# Mutating an antibody Fv against a DUF3617 protein

The target was a DUF3617 domain-containing protein from Vibrionaceae: MKRKLLGLLMFSFPCLALSSGGYEVSVMVKDAEKELIFPSLEMPFFGQTVISHAGDCAYSGKLTQESETTIRLEGKMSCHYKEGDSFMDMPALSLDGSGQVASIELGDGDAHMWKYNVEVKPIN

The starting Fv, with VH and VL each numbered sequentially: VH: EVQLVESGAEVKKPGSSVKVSCKASGDIFSNDALSWVRQAPGQGLEWMGGIDPFFELINYAQKFQGRVTITADESTSTAYMELSSLRSEDTAVYYCARGDIKFDPGHFTFTGMDVWGQGTTVTVSS VL: QSALTQPASVSGSLGQSVTISCTGSSSDIGEYNAVSWYQQHPGKAPNLMIYDDKRSSGVSNRFSGSKSGNTASLTISGLQAEDEADYYCSSSDKYKGVVFGGGTKLTVL

The two are predicted to dock like this:
Amino acid sequence: MKRKLLGLLMFSFPCLALSSGGYEVSVMVKDAEKELIFPSLEMPFFGQTVISHAGDCAYSGKLTQESETTIRLEGKMSCHYKEGDSFMDMPALSLDGSGQVASIELGDGDAHMWKYNVEVKPIN
Amino acid sequence: EVQLVESGAEVKKPGSSVKVSCKASGDIFSNDALSWVRQAPGQGLEWMGGIDPFFELINYAQKFQGRVTITADESTSTAYMELSSLRSEDTAVYYCARGDIKFDPGHFTFTGMDVWGQGTTVTVSS
Amino acid sequence: QSALTQPASVSGSLGQSVTISCTGSSSDIGEYNAVSWYQQHPGKAPNLMIYDDKRSSGVSNRFSGSKSGNTASLTISGLQAEDEADYYCSSSDKYKGVVFGGGTKLTVL
Repeated sequence: MKRKLLGLLMFSFPCLALSSGGYEVSVMVKDAEKELIFPSLEMPFFGQTVISHAGDCAYSGKLTQESETTIRLEGKMSCHYKEGDSFMDMPALSLDGSGQVASIELGDGDAHMWKYNVEVKPIN
Repeated sequence: EVQLVESGAEVKKPGSSVKVSCKASGDIFSNDALSWVRQAPGQGLEWMGGIDPFFELINYAQKFQGRVTITADESTSTAYMELSSLRSEDTAVYYCARGDIKFDPGHFTFTGMDVWGQGTTVTVSS
Repeated sequence: QSALTQPASVSGSLGQSVTISCTGSSSDIGEYNAVSWYQQHPGKAPNLMIYDDKRSSGVSNRFSGSKSGNTASLTISGLQAEDEADYYCSSSDKYKGVVFGGGTKLTVL
């Protein structure tokens, strides 16, 4: 069995300040068989928990200020399947305050990939 | 070769919290998972949750969701399990165990616990 | 309560074989559920014997695991006194994580 980090995409301009209007957060989670695309979470304030739903799952996100130029996303996912309930803490992400895409991929080949994909965009 | 050494025995009052540590003597952060399993006196094994220490991707058993927090610190090669709002039925031996993560179709699972800590006895009494 | 059903006890004589069963729902024991077996002697941590049909490193070939339908089985041949212990099955899936059976006490006569 092997796990590997397949990609981390970073594109940013120099950021002198964090967004005063907050952030829009787009989340996708894929396991080997299905892709959960969560409706965008609008997070106007740090420290506020915002919830989005896709399929049988709820994603709960919270942004906090990490530094003058970085933000931290903490995500939790709960799913209520017929087969049982799942409760996960997602990897915490340190992201550029000007906007960033991050992707974490786990697996032992393309057919067995778990993905956690996040895009953060300033509002305004 | 990986060895897991847990923190010492604890005596706690109902309503308090306990935090058990599990120090690894080898690499558990590249390709391994760590689980927490407890066993009450005279009872069977009960999985509490597991962590991929590299990503800090954590899965909690439903029974303990909301009361258990699992973390890991790569810089000290130590994992932690904290159980809050303790009651007398939480009296048990708490094990950490190194295992595998499988990525089969339909599965992302913690399994194959082949290295176990010595166990930490937690006693909850008034 | 345990999601996997094991007999509370089994017994066998030295040199004979025993089989310990572990039954679950189709979501607990099915095509994609990895089933493991653990041996536990009194006062000791569990020891992995079988992982997904295969013996763990250093485990005697007297131990074998199989799975059919919604039942997993651990077979121990050529029983020895040291085999007297508690045995737990476990299954894993992406929904519930790890579940254990209630355990089976093996007595060697």

All structures and outcomes here were computational predictions, and none came from an experiment.

## Trial 1: threonine in place of VH Ile101

The starting design served as the first reference. Its VH Ile101, in CDR-H3, only grazed target Arg3. With threonine there, the design ranked far worse.

Threonine grazed the same arginine, but VH Phe103 lost its backbone hydrogen bond to target His112, and VH Phe108 left target Met88. The smaller, polar side chain may have altered how the loop sat.

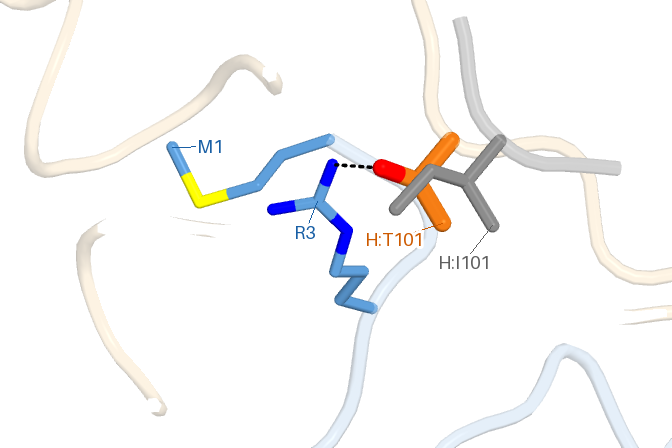
Threonine in place of VH Ile101 near target Met1 and Arg3, with the old side chain gray, the new one orange and target residues blue. The close-ups each come from a single predicted structure, whose polar contacts are dashed; the text counts only contacts that most of the models share.

## Trial 2: aspartate in place of VH Asn31, isoleucine in place of VH Leu57

VH Asn31 made a backbone hydrogen bond to target Arg3, while VH Leu57, in CDR-H2, lay against a hydrophobic patch of target Met88, Pro91 and Trp114. Together, the mutations were predicted to impair binding.

Both new residues kept those contacts, and the aspartate also touched target Lys2. Contact with target Arg3 grew, while VH Phe103 lost its bond to target His112 and ceded target Trp114 to VH Phe108. These mixed changes offered no clear explanation.

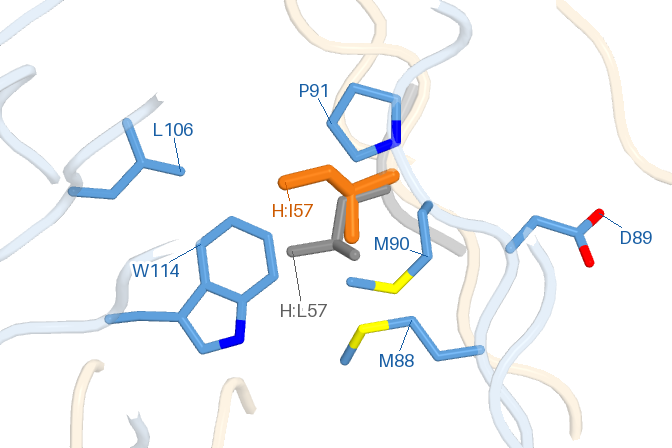
Isoleucine in place of VH Leu57, with target Met88, Pro91 and Trp114.

## Trial 3: isoleucine, aspartate and valine in place of VH Leu57, Ile58 and Phe103

VH Leu57 covered the hydrophobic patch, VH Ile58 paired its backbone with target Asp89, and VH Phe103 touched target Arg3, Leu106, Gly107, His112 and Trp114. The variant underperformed badly in silico.

It could not be placed reliably on the target. Repulsion between the new aspartate and target Asp89 was a plausible cause, as was losing the aromatic ring.

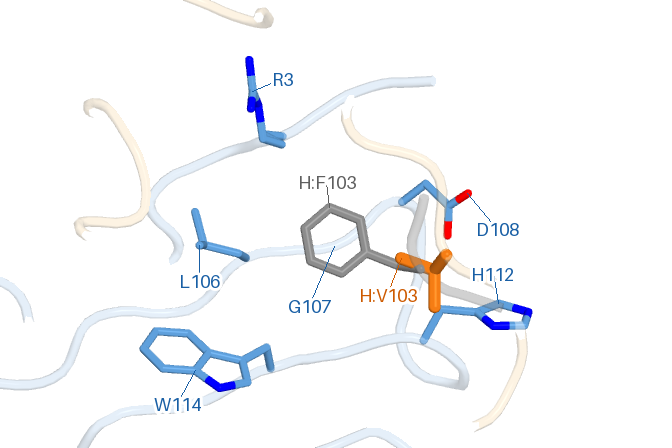
Valine in place of VH Phe103, overlaid on the reference pose, with target Arg3, Leu106, His112 and Trp114.

## Trial 4: leucine in place of VH Asp32, isoleucine in place of VL Tyr95

VH Asp32, in CDR-H1, brushed target Arg3. VL Tyr95, in CDR-L3, rested against target Tyr81, Glu83 and Gly84 and paired its backbone with target Ser86. The modelled interaction became much weaker.

No dependable arrangement of the complex emerged. Isoleucine may have been a poor substitute for the broad tyrosine ring, although the VH mutation could also have contributed.

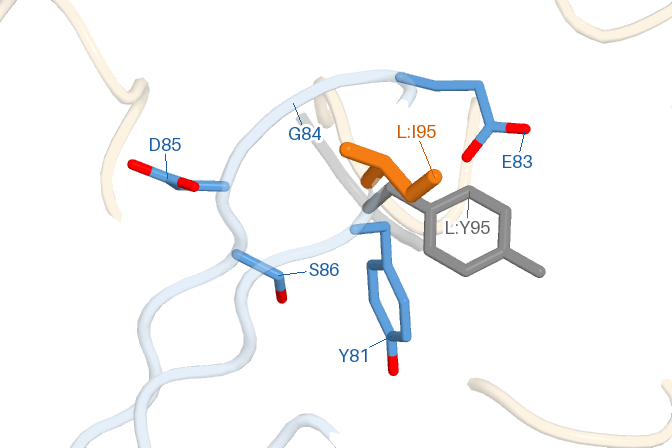
Isoleucine in place of VL Tyr95, with target Tyr81, Glu83, Gly84 and Ser86.

## Trial 5: tyrosine in place of VH Leu57

This single mutation put a ring where leucine had met target Met88, Pro91 and Trp114. It ranked far below the reference.

Tyrosine reached the same residues, but VH Phe108 moved from target Met88 to Trp114, and VH Phe103 lost both target Trp114 and its bond to target His112. In this setting, the larger side chain probably disturbed CDR-H3.

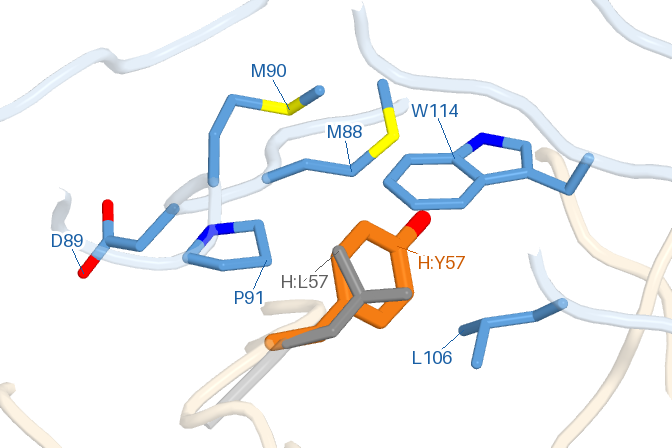
Tyrosine in place of VH Leu57, with target Met88, Pro91 and Trp114.

## Trial 6: serine in place of VH Phe103

VH Phe103 spanned target Arg3, Leu106, Gly107, His112 and Trp114. Serine was predicted to impair binding severely.

It made no lasting contact with the target, although VH Phe108 gained target Leu106. A small hydroxyl side chain presumably could not cover this largely nonpolar surface.

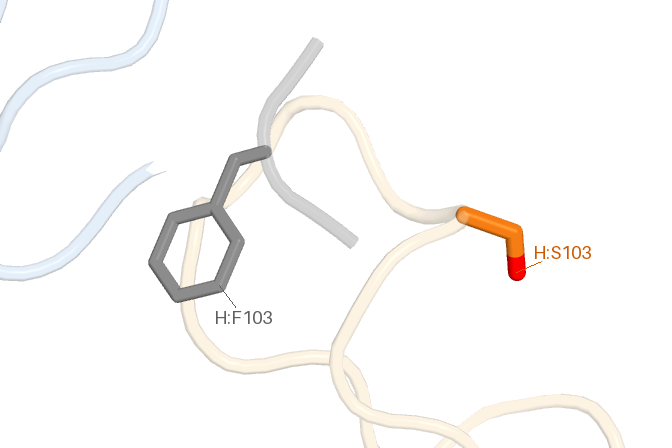
Serine in place of VH Phe103, with the old binder overlaid on the new pose.

## Trial 7: asparagine in place of VH Pro105, glutamate and glycine in place of VL Lys94 and Tyr95

VH Pro105 leaned on target His112, VL Lys94 skimmed target Ser86, and VL Tyr95 lay along target Tyr81, Glu83 and Gly84. The combination ranked far worse.

Its position on the target was uncertain. Removing a proline and adding a glycine may have loosened both loops, but that effect could not be separated from the charge reversal or the lost ring.

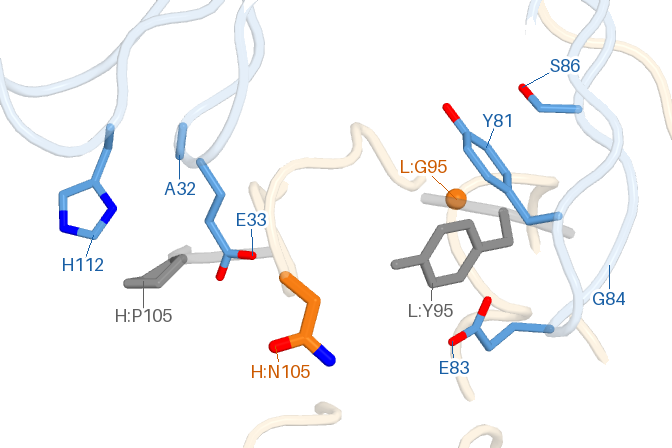
Glycine in place of VL Tyr95 and asparagine in place of VH Pro105, overlaid on the reference pose, with target Tyr81, Glu83, Ser86 and His112.

## Trial 8: glutamate in place of VL Tyr95

Here the tyrosine that touched target Tyr81, Glu83 and Gly84 was changed alone. The modelled interaction weakened sharply.

Again no reliable placement was found. Every replacement of this tyrosine had removed the ring, suggesting that its packing mattered, and glutamate may also have repelled target Glu83.

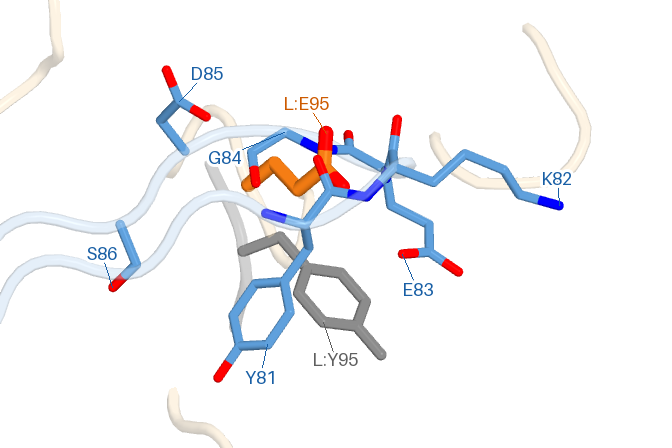
Glutamate in place of VL Tyr95, overlaid on the reference pose, with target Tyr81 through Ser86.

## Trial 9: leucine in place of VL Asp93

VL Asp93, in CDR-L3, had no persistent contact with the target. The leucine variant outperformed the starting design in silico and became the reference.

Leucine made no lasting contact either. VH Phe103 lost target Trp114 and its bond to target His112, and VL Tyr95 lost target Gly84, so these contacts were evidently dispensable. The contacts did not explain the gain, which may have come indirectly from removing a charge within the loop.

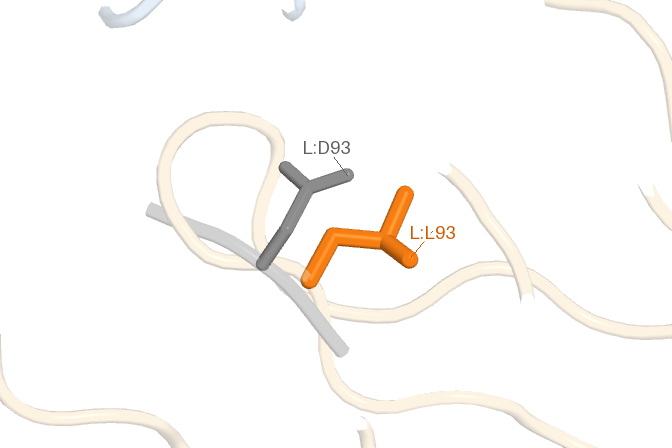
Leucine in place of VL Asp93, with no target residue near enough to be drawn.

## Trial 10: phenylalanine and tyrosine in place of VH Asp52 and Phe55, threonine in place of VL Lys94

In the new reference, VH Asp52 had no stable target contact, VH Phe55 sat on target Ile104 and Leu106, and VL Lys94 formed a salt bridge with target Glu33. The mutations were predicted to impair binding greatly.

VH Phe52 reached target Leu106 and VH Tyr55 added target Pro91, but VL Thr94 lost touch with the target. The missing salt bridge, or the bulk at VH position 52, may have outweighed the added packing.

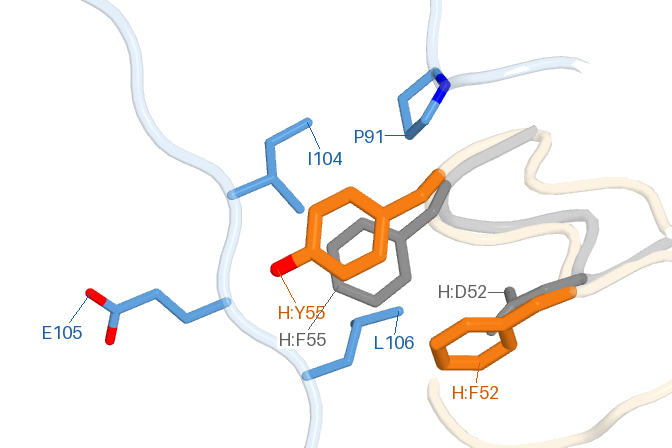
Tyrosine in place of VH Phe55 and phenylalanine in place of VH Asp52, with target Pro91, Ile104 and Leu106.

## Trial 11: tyrosine in place of VH Leu57

The mutation from trial 5 was now made alongside VL Leu93, in a reference where VH Leu57 still touched target Met88, Pro91 and Trp114. It underperformed by a wide margin in silico.

Tyrosine kept those contacts, and VH Phe108 again lost target Met88. With this CDR-H3, the two rings may have competed for the patch.

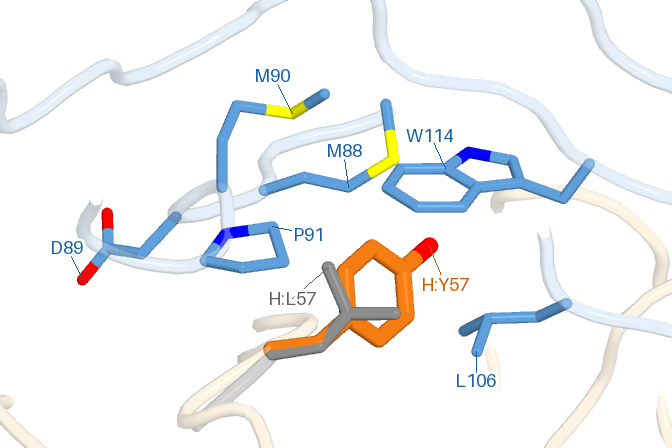
Tyrosine in place of VH Leu57, beside target Met88, Pro91 and Trp114.

## Trial 12: tyrosine in place of VH Phe55, serine in place of VH Pro105

VH Phe55 lay on target Ile104 and Leu106, while VH Pro105 only brushed target Met113. The modelled interaction grew stronger, and both mutations joined VL Leu93 in the reference.

Tyrosine kept the ring's contacts and added target Pro91, while serine lightly touched target Ala32 and His112. VH Gly106 gained a backbone pairing with target His112, and VL Tyr95 a hydrogen bond to target Asp31. Removing the proline may have freed the neighbouring backbone to pair, but neither mutation was tested alone.

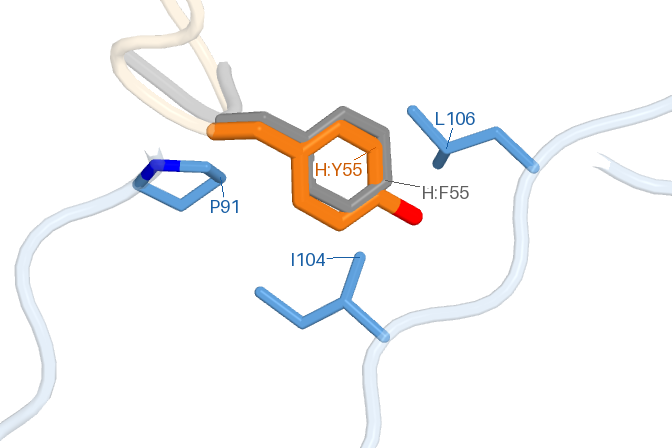
Tyrosine in place of VH Phe55, with target Pro91, Ile104 and Leu106.

## Trial 13: alanine in place of VH Leu57, tyrosine in place of VL Lys96

VH Leu57 covered target Met88, Pro91 and Trp114, and VL Lys96 rested on target Gly84. This pair of mutations ranked far worse.

Alanine reached only target Pro91, and the tyrosine merely grazed target Asp31, Ser86 and Trp114. The hydrogen bonds gained in trial 12 disappeared, as did one from VH Asn59 to the backbone of target Phe87. Alanine was probably too small for the patch, though losing the lysine may also have mattered.

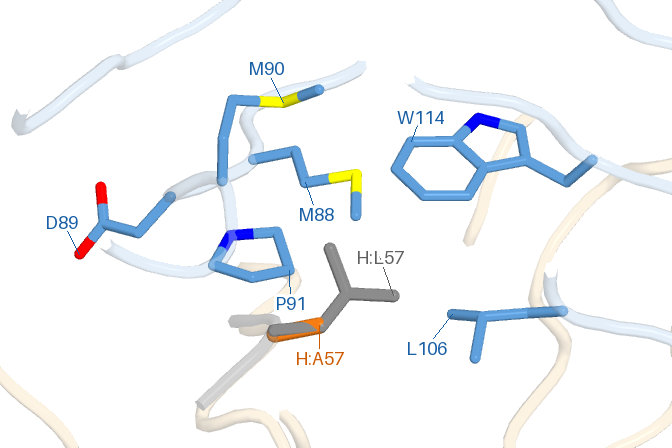
Alanine in place of VH Leu57, with target Met88, Pro91 and Trp114.

## Trial 14: tyrosine, proline and aspartate in place of VH Leu57, Ile101 and Lys102

VH Leu57 sat on the same hydrophobic patch, whereas VH Ile101 and Lys102 had no consistent target contact. The combination was predicted to improve binding and became the reference.

The Fv shifted on the target. VH Tyr57 met target Met88, Met90 and Pro91, and VH Tyr55 left target Leu106 and paired its backbone with target Ala92. VH Glu56 also reached that alanine, and VH Gln62 bonded to the backbone of target Asp85. VH Gly106 lost its bond with target His112, and VH Phe108 again left target Met88.

Since this tyrosine alone had twice ranked far worse, the CDR-H3 mutations probably allowed a pose that accommodated it. Their separate roles remained unknown.

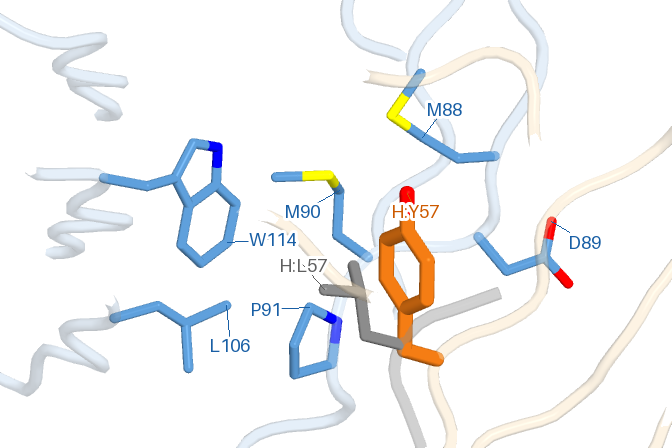
Tyrosine in place of VH Leu57, with target Met88, Met90, Pro91 and Trp114.

## The final design and what the predictions favored

The design from trial 14 was the best overall, ranking far above the start with a confidently predicted interface. It carried VH Tyr55, Tyr57, Pro101, Asp102 and Ser105, together with VL Leu93.

Its sequence: VH: EVQLVESGAEVKKPGSSVKVSCKASGDIFSNDALSWVRQAPGQGLEWMGGIDPFYEYINYAQKFQGRVTITADESTSTAYMELSSLRSEDTAVYYCARGDPDFDSGHFTFTGMDVWGQGTTVTVSS VL: QSALTQPASVSGSLGQSVTISCTGSSSDIGEYNAVSWYQQHPGKAPNLMIYDDKRSSGVSNRFSGSKSGNTASLTISGLQAEDEADYYCSSSLKYKGVVFGGGTKLTVL

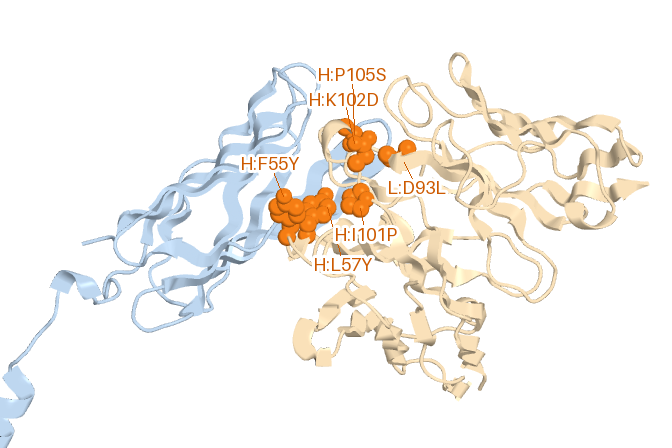
The final complex, with the target pale blue, the binder pale orange and side chains that differ from the start as orange spheres.

The predictions favored a binder that lay along the target strand containing Phe87 and Asp89. In both the starting and final designs, VH Ile58 and Tyr60 paired backbones with that strand, supported by the polar side chains of VH Asn59, Gln62 and Gln65.

Beside the strand, they favored large hydrophobic side chains: an aromatic ring at VH 55 on target Pro91 and Ile104, VH Phe103 on target Leu106, and VH Phe108 across target Pro91, Leu106 and Trp114. VH 57 suited leucine, or tyrosine when the CDR-H3 mutations accompanied it. In VL, leucine was preferred to aspartate at 93, while Lys94 and Tyr95 ended up bonded to target Asp31 and Lys96 to the backbone of target Glu83.

The predictions disfavored removing the rings of VH Phe103 or VL Tyr95, and introducing VH Thr101 or Tyr57 alone. On the weaker evidence of combined mutations, they also disfavored shrinking VH 57, placing an acid against target Asp89, and giving up VL Lys94 or Lys96.